# Editing a minibinder against a MORN repeat protein

The binder covers a broad face of β-strands on a MORN repeat-containing protein from Marseilleviridae, where aromatic and aliphatic side chains lie among charged ones. The 72-residue minibinder meets this surface with strands, loops and a helix.

Target sequence: MHRFLYRKELLSFSLLFPQELEVRKTSKSFLWTIENEPRLSDVTKEAESIEKTFSYIKGTKVRHGPFKVKKKTLTTRYNVSDDWYHISKVSGFYVRGKLEGTKTSKTFSGEKNRVMERATTETEYHCGLLDGIQETVNFRGKVLRKILYAKGRFIKNIHVS

Starting binder: MLWRRKKLVESKIVDSSLGSAIVRAIDVIDDENPDGKTIYPVRLFDSDGAFLLDFEKDSFEEAIEHAKILLS

Structure prediction before any mutation:
């Protein structure tokens, strides 16, 4: 992810809203039972932890500035000794409560001792809406999907090979 | 203190030659949503079962439609 857009957005904040930002972190954990998973037919339980770090305009609940979200899902398969992990790490930027610019998602999955990077998805946002390209690239650099959106609406699938 | 209560309400599988997605409707009660809130997470996999992407939508139908777009 390139940082030149981040710098320009910082200058914009300074011109419009010379306010201090406040970073807030939260962590939540969940547990539930899942049956009949299509790809994980032996799944009996799933646990999830979510760690969130958001920047806010100080003294308000308005998101403004960078954020990070880490989601870790642990799936316990019936009659299997090893758990299956799914991890997503999302980062991006808010302007006055709305997503702006590139949101990056990195995904990892595997068994406990073999969790590997799987893909990176970059999604373009403008004023909280999907606007521009959404592109998914695997860990080897191959483009798997490239989709054009405008004003939150799907426009077309851009074929890549 | 963490509030933790989730209940799976509904799930659906979206399949194609490109991969699959599991779409869920989950009731959540936590400190931010003491009266309860339904979320609609989607987990997307490639044709080899490798995890590609997580996202959420505001309704079950919207989540299914987006999964179909990504798998078309």
């Amino acid at each position: 992810m390139h940082r030149f857009l981040y710098r320009k957005e910082l200058l914009s904040f300074s011109l419009l809203f010379p306010q201090e930002l406040e970073v807030r972190k939260t962590s939540k954990s969940f547990l539930w039972t899942i049956e009949n998973e299509p790809r994980l037919s032996d799944v009996t339980k799933e646990a999830e932890s979510i760690e969130k770090t958001f920047s806010y305009i100080k003294g308000t609940k308005v998101r403004h500035g960078p954020f990070k979200v880490k989601k870790k899902t642990l799936t316990t398969r019936y009659n299997v000794s090893d758990d299956w992990y799914h991890i997503s790490k999302v980062s991006g930027f808010y302007v006055r409560g709305k997503l702006e610019g590139t949101k990056t998602s990195k995904t990892f999955s595997g068994e406990k001792n073999r969790v590997m990077e799987r893909a990176t998805t970059e999604t373009e946002y403008h004023c909280g809406l999907l606007d521009g390209i959404q592109e998914t690239v695997n860990f080897r650099g191959k483009v798997l999907r490239k989709i054009l959106y405008a004003k939150g609406r799907f426009i077309k699938n851009i074929h890549v090979s | 203190m963490l509030w933790r209560r989730k209940k799976l309400v509904e799930s659906k599988i979206v399949d194609s030659s490109l991969g699959s997605a599991i779409v869920r409707a989950i009731d959540v009660i936590d400190d931010e949503n003491p009266d309860g809130k339904t979320i609609y997470p989607v987990r997307l996999f490639d044709s080899d079962g490798a995890f590609l992407l997580d996202f959420e939508k505001d309704s079950f139908e919207e989540a299914i439609e987006h999964a179909k777009i990504l798998l078309s």

All structures and effects here come from comparing computed models, not from measurement. Each mutant is built on the current lead, the best design so far, and judged against it. Residues belong to the binder unless marked as the target's.

## Mutant 1

Changing Arg4 to Lys and His66 to Lys renders the binder far less potent in prediction. Loop residue Arg4 grazes target Ser29 and Phe30, while His66, on the helix, hydrogen-bonds and packs with target Tyr149. The mutant has no reliable pose, and neither edit can be singled out.

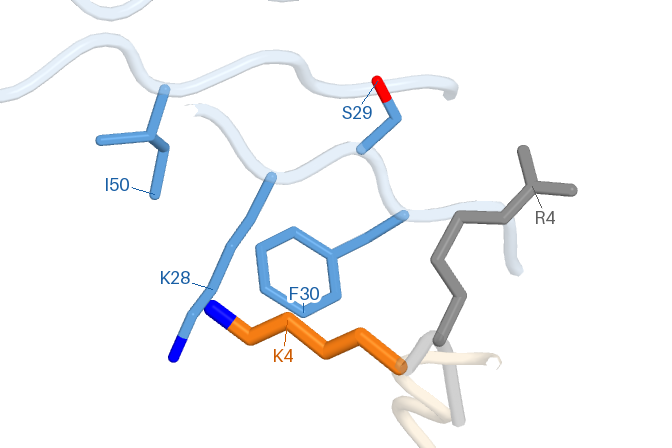
Arg4 to Lys overlaid on the earlier pose near target Lys28, Ser29, Phe30 and Ile50, with the old side chain gray, the new orange and the target blue. The close-ups each come from a single predicted structure, whose polar contacts are dashed; some don't hold up in repeat predictions, and the text doesn't count them.

## Mutant 2

The predicted verdict on Ser20 to Thr is improved binding. This strand position loses its hydrogen bond to target Arg39, while Val28 gains contact with target Phe30. Threonine suits β-strands and may steady the sheet, though the contacts leave the gain unexplained. This becomes the current lead.

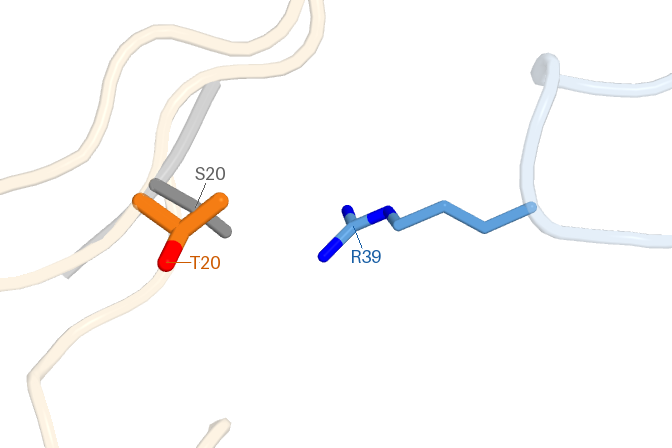
Ser20 to Thr beside target Arg39.

## Mutant 3

With Leu44 to Met, the binder is predicted to bind far more weakly than the current lead. Leu44, in a strand, has no lasting target contact, yet the mutant cannot be placed reliably. Any effect is presumably indirect.

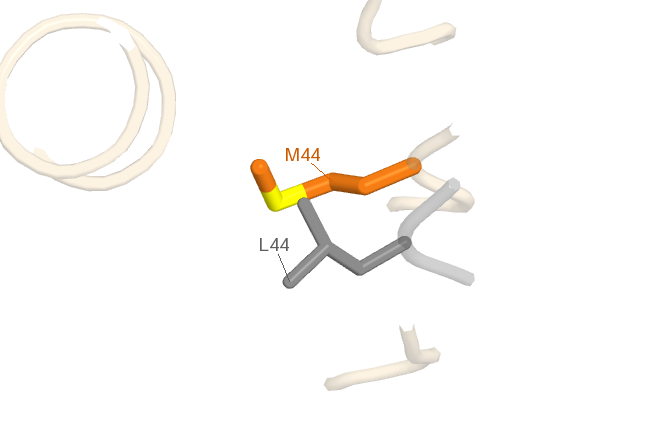
Leu44 to Met, with no target residue close enough to draw.

## Mutant 4

Predicted binding with Arg4 to Lys and Ile69 to Lys trails the current lead badly. Lys4 still touches target Phe30 but loses a backbone hydrogen bond to target Ser29. On the helix, Lys69 still meets target Phe154, placing a charge beside an aromatic ring. Either edit could be responsible.

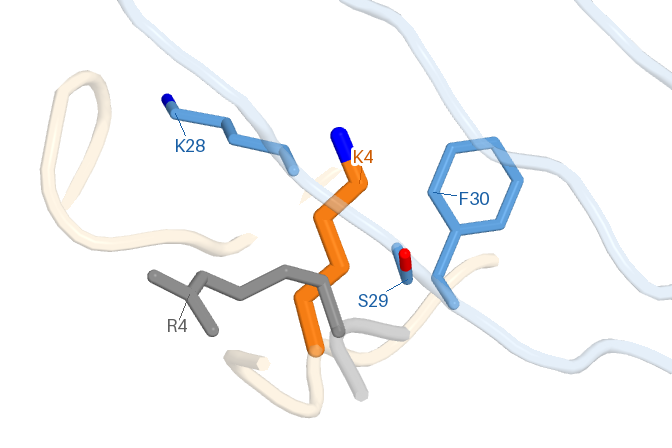
Arg4 to Lys near target Lys28, Ser29 and Phe30.

## Mutant 5

Together, Trp3 to Phe and Lys6 to Tyr are strongly affinity-reducing in the model. Position 3 merely shifts a glancing contact from target Ser29 to Leu31. Strand residue Lys6 lies against target Phe30 and Trp32 and forms a salt bridge with target Glu48. Tyrosine keeps only the tryptophan contact, a plausible source of the loss.

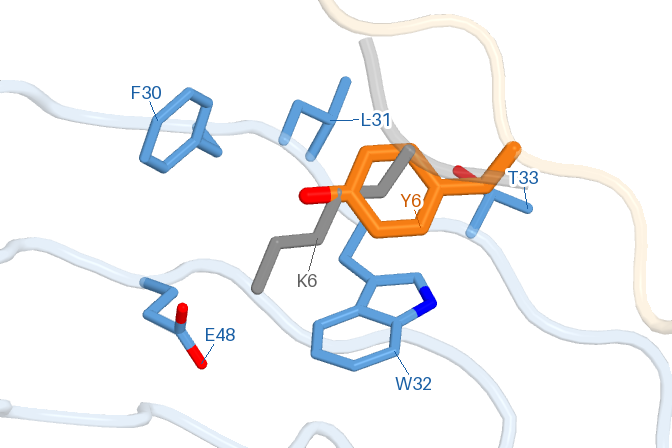
Lys6 to Tyr among target Phe30, Trp32 and Glu48.

## Mutant 6

His66 to Tyr renders the binder far less potent in prediction. Histidine hydrogen-bonds to target Tyr149, and the larger ring may fit poorly in this version of the helix. With no dependable pose, the cause remains uncertain.

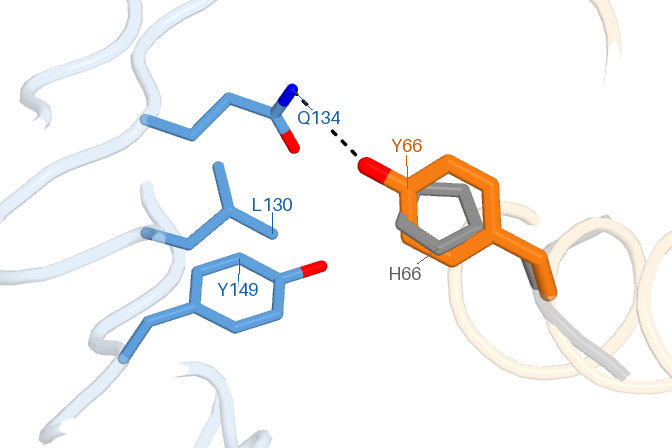
His66 to Tyr near target Leu130, Gln134 and Tyr149.

## Mutant 7

The computed verdict on Arg4 to Trp is sharply reduced binding. Tryptophan contacts target Lys28 and Phe30, but the backbone bond to target Ser29 disappears and the binder shifts. Despite new contacts elsewhere, Arg43 loses its salt bridge to target Glu46, and Phe45 leaves target His86. The bulky ring may unseat the interface.

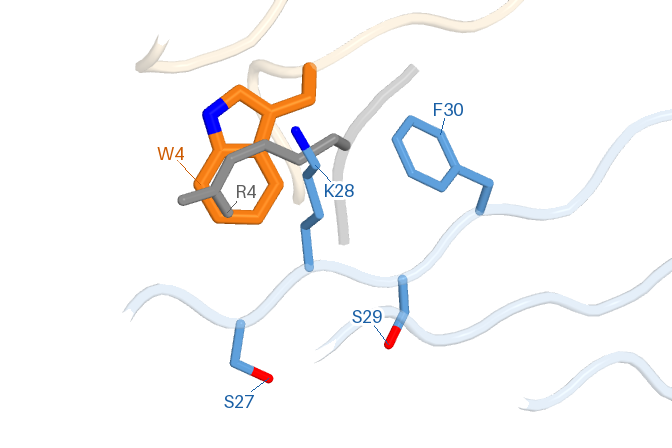
Arg4 to Trp near target Lys28, Ser29 and Phe30, with the old binder overlaid on the new pose.

## Mutant 8

With His66 to Tyr and Leu70 to Tyr, the binder is predicted to bind more strongly than the current lead. Tyr66 rests against target Leu130 and Tyr149 and hydrogen-bonds to the backbone of target Gly152. Tyr70 keeps its backbone bond to target Arg145, trades packing against target Ile147 for that arginine, and adds a hydrogen bond to target Thr136.

Tyr66 alone fares poorly, so Tyr70 makes the difference here, although it may need its partner. Both edits enter the current lead.

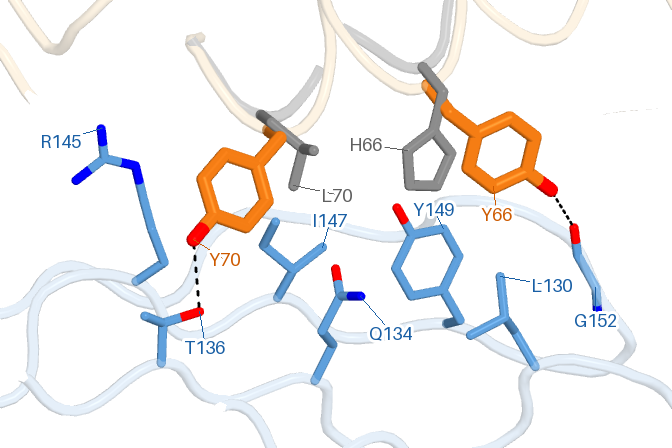
Leu70 to Tyr and His66 to Tyr near target Leu130, Thr136, Arg145, Tyr149 and Gly152.

## Mutant 9

Predicted binding with Arg24 to Glu falls far below the current lead's, with no reliable pose. From its strand, Arg24 lies against target Trp32 and forms salt bridges with target Glu37 and Glu46. Reversing the charge probably turns attraction into repulsion.

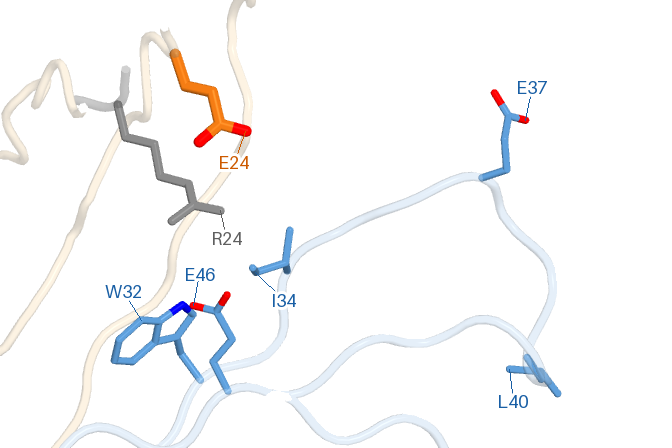
Arg24 to Glu near target Trp32, Glu37 and Glu46.

## Mutant 10

Ile69 to Lys is a strongly affinity-reducing change in the model, leaving the pose uncertain. Isoleucine nestles against target Ile147 and Phe154, a nonpolar patch that probably compensates poorly for stripping water from a charged group.

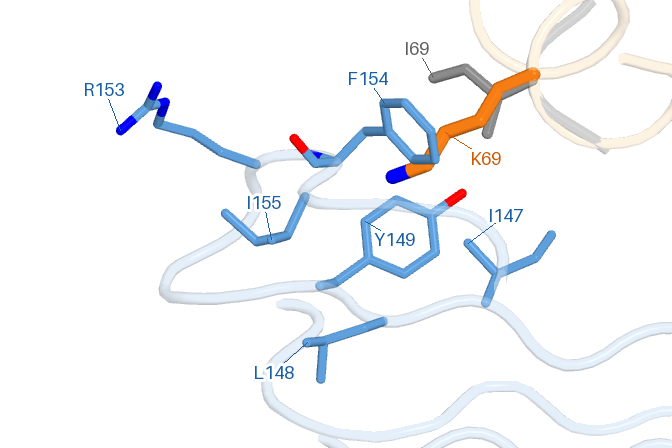
Ile69 to Lys overlaid on the earlier pose near target Ile147 and Phe154.

## Mutant 11

Arg43 to Lys with Ile69 to Leu renders the binder far less potent in prediction. Strand residue 43 loses its salt bridge to target Glu46 and its contact with target His86. Leu69 reaches target Phe154 but no longer Ile147. Shape may matter at 69, though the edits are not separated.

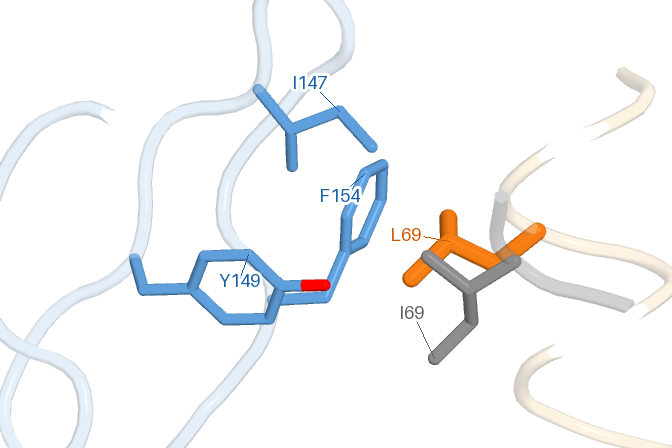
Ile69 to Leu near target Ile147, Tyr149 and Phe154.

## Mutant 12

The predicted verdict on Gly19 to Asn with Phe45 to Ile is greatly reduced binding, without a trustworthy pose. Both lie in strands: Gly19 has no stable target contact, while Phe45 leans on target His86. Losing either glycine's backbone freedom or the aromatic ring could be responsible.

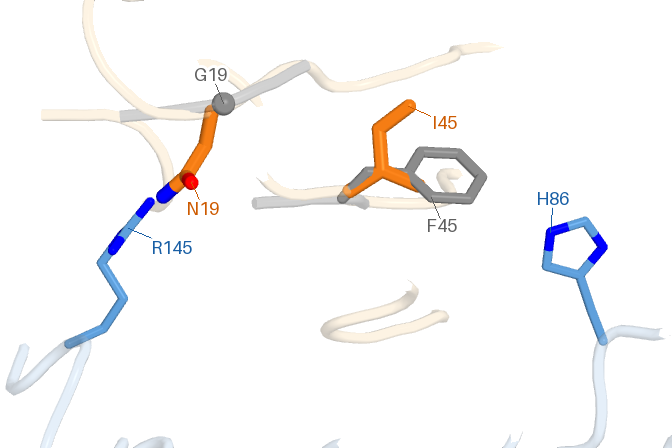
Phe45 to Ile and Gly19 to Asn overlaid on the earlier pose, with target His86 and Arg145.

## Mutant 13

With Leu44 to Met and Phe55 to Glu, the binder is expected to bind more strongly than the current lead. Met44 remains out of contact, while Glu55 gives a previously unengaged strand position a salt bridge to target Lys103. Ser11 gains contact with target Glu37, and Ile13 and Asp15 with target Arg39, although Leu52 loses its backbone bond to target Thr107.

Met44 alone fares badly on an earlier lead, which points to Glu55 without isolating it. Both edits carry forward.

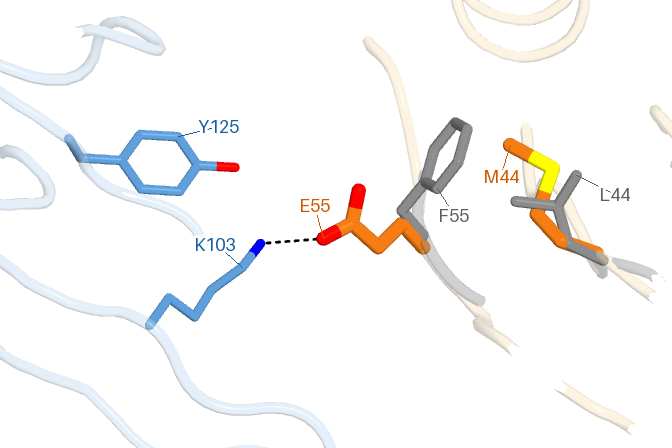
Phe55 to Glu and Leu44 to Met, with target Lys103 and Tyr125.

## Mutant 14

Predicted binding with Leu8 to Ile and Leu52 to Asn trails the current lead. Among these strand positions, residue 8 moves from target Glu37 to Trp32 and Ile34, and residue 52 from target Leu144 to Ala119 and Thr136. Ser11 also loses target Glu37. Giving up the nonpolar leucine pairing may contribute.

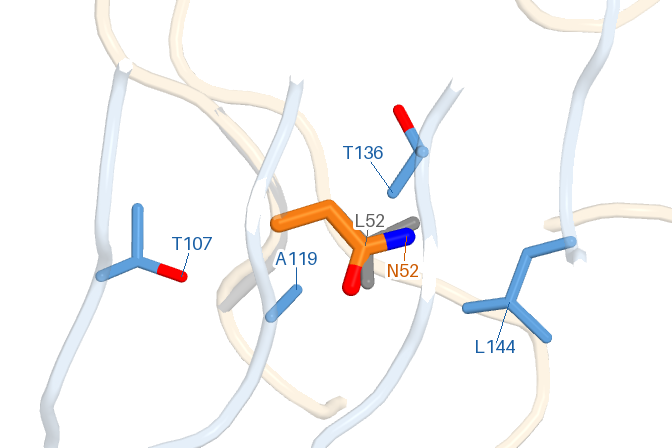
Leu52 to Asn near target Ala119, Thr136 and Leu144.

## Mutant 15

Phe45 to His with Tyr70 to Phe is affinity-neutral in the model. His45 replaces packing with a hydrogen bond to target His86. Phe70 loses target Thr136 and Gln134 but retains its packing and backbone bond with target Arg145. The hydroxyl seems dispensable, unless the edits offset each other. The current lead stays.

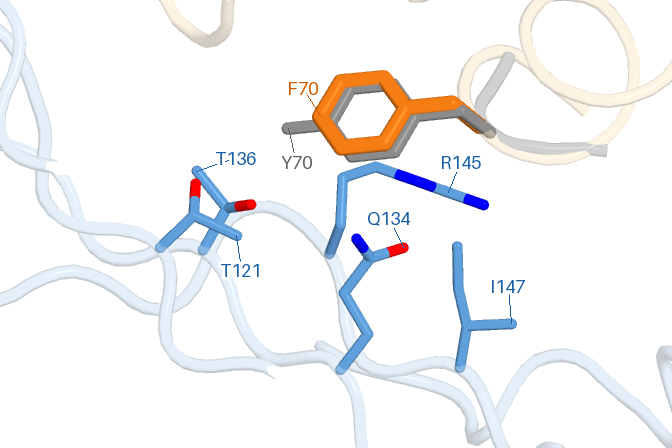
Tyr70 to Phe near target Gln134, Thr136 and Arg145.

## Mutant 16

Arg43 to Asn renders the binder neither more nor less potent in prediction, and is not kept. The salt bridge to target Glu46 goes, but so does an unfavorable approach to target Lys71, and Asp54 gains a hydrogen bond to target Ser88. These effects may cancel, which hints that Leu69 is the larger liability in mutant 11.

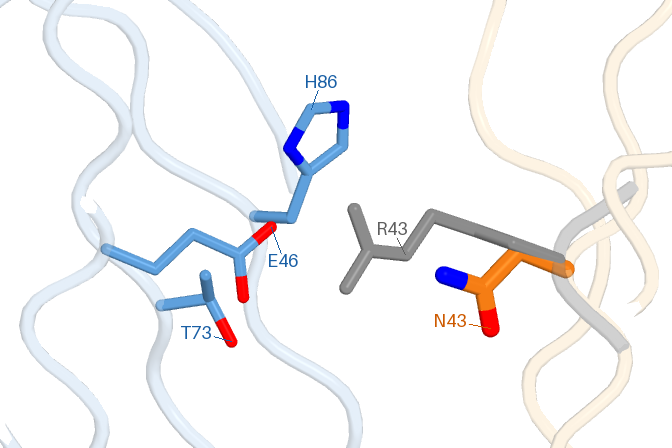
Arg43 to Asn near target Glu46, Thr73 and His86.

## Mutant 17

The computed verdict on Lys6 to Tyr with Ile69 to Lys is reduced binding. Tyr6 contacts target Trp32 and Thr33 but loses Phe30 and Glu48, while Lys69 keeps target Phe154 but loses Ile147. The contacts do not explain why the drop is milder than with Lys69 alone on the previous lead.

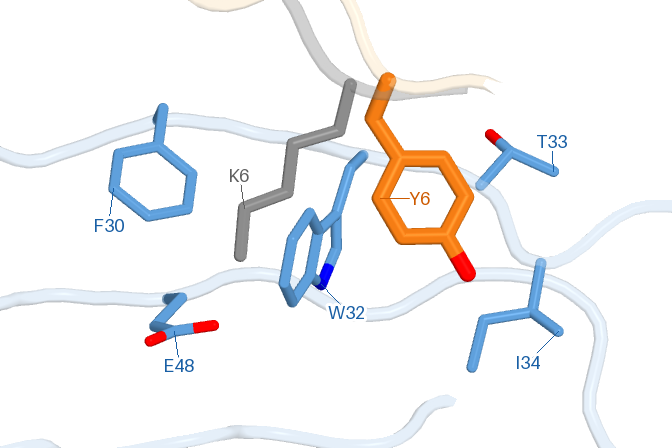
Lys6 to Tyr near target Phe30, Trp32, Thr33 and Glu48.

## What this target wants

Mutant 13 is the best design, with a confidently modelled interface and far better predicted binding than the start. It carries Thr20, Met44, Glu55, Tyr66 and Tyr70.

Final binder: MLWRRKKLVESKIVDSSLGTAIVRAIDVIDDENPDGKTIYPVRMFDSDGAFLLDEEKDSFEEAIEYAKIYLS

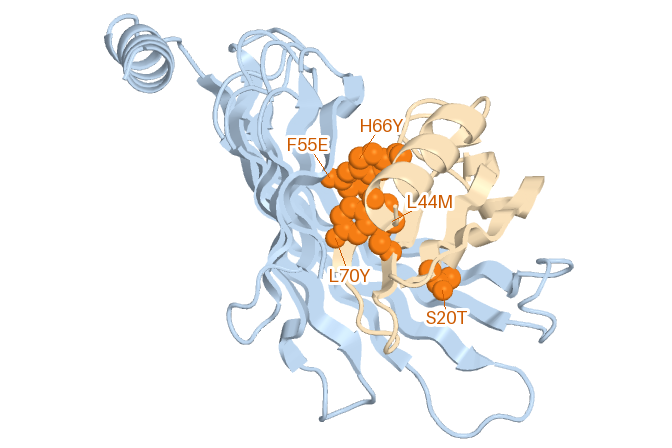
The final complex, with the target pale blue, the binder pale orange and the changed side chains as orange spheres.

The predictions favor complementary charges along the binder's strands: Lys6 for target Glu48, Arg24 for target Glu37 and Glu46, and probably Glu55 for target Lys103. On the helix, they favor isoleucine at 69 against target Ile147 and Phe154, and an aromatic ring at 70 against target Arg145, paired with Tyr66, which in the final model hydrogen-bonds to target Gln134. Phe51 remains against target His86, Ile87, Thr107 and Ser109 but is never varied. Position 43 tolerates asparagine, and 45 appears to accept histidine.

The models argue against an acid at 24, lysine at 69 and tryptophan in place of Arg4, and less directly against tyrosine at 6. They also discourage adding Tyr66 or Met44 alone, since each scores well only alongside another edit.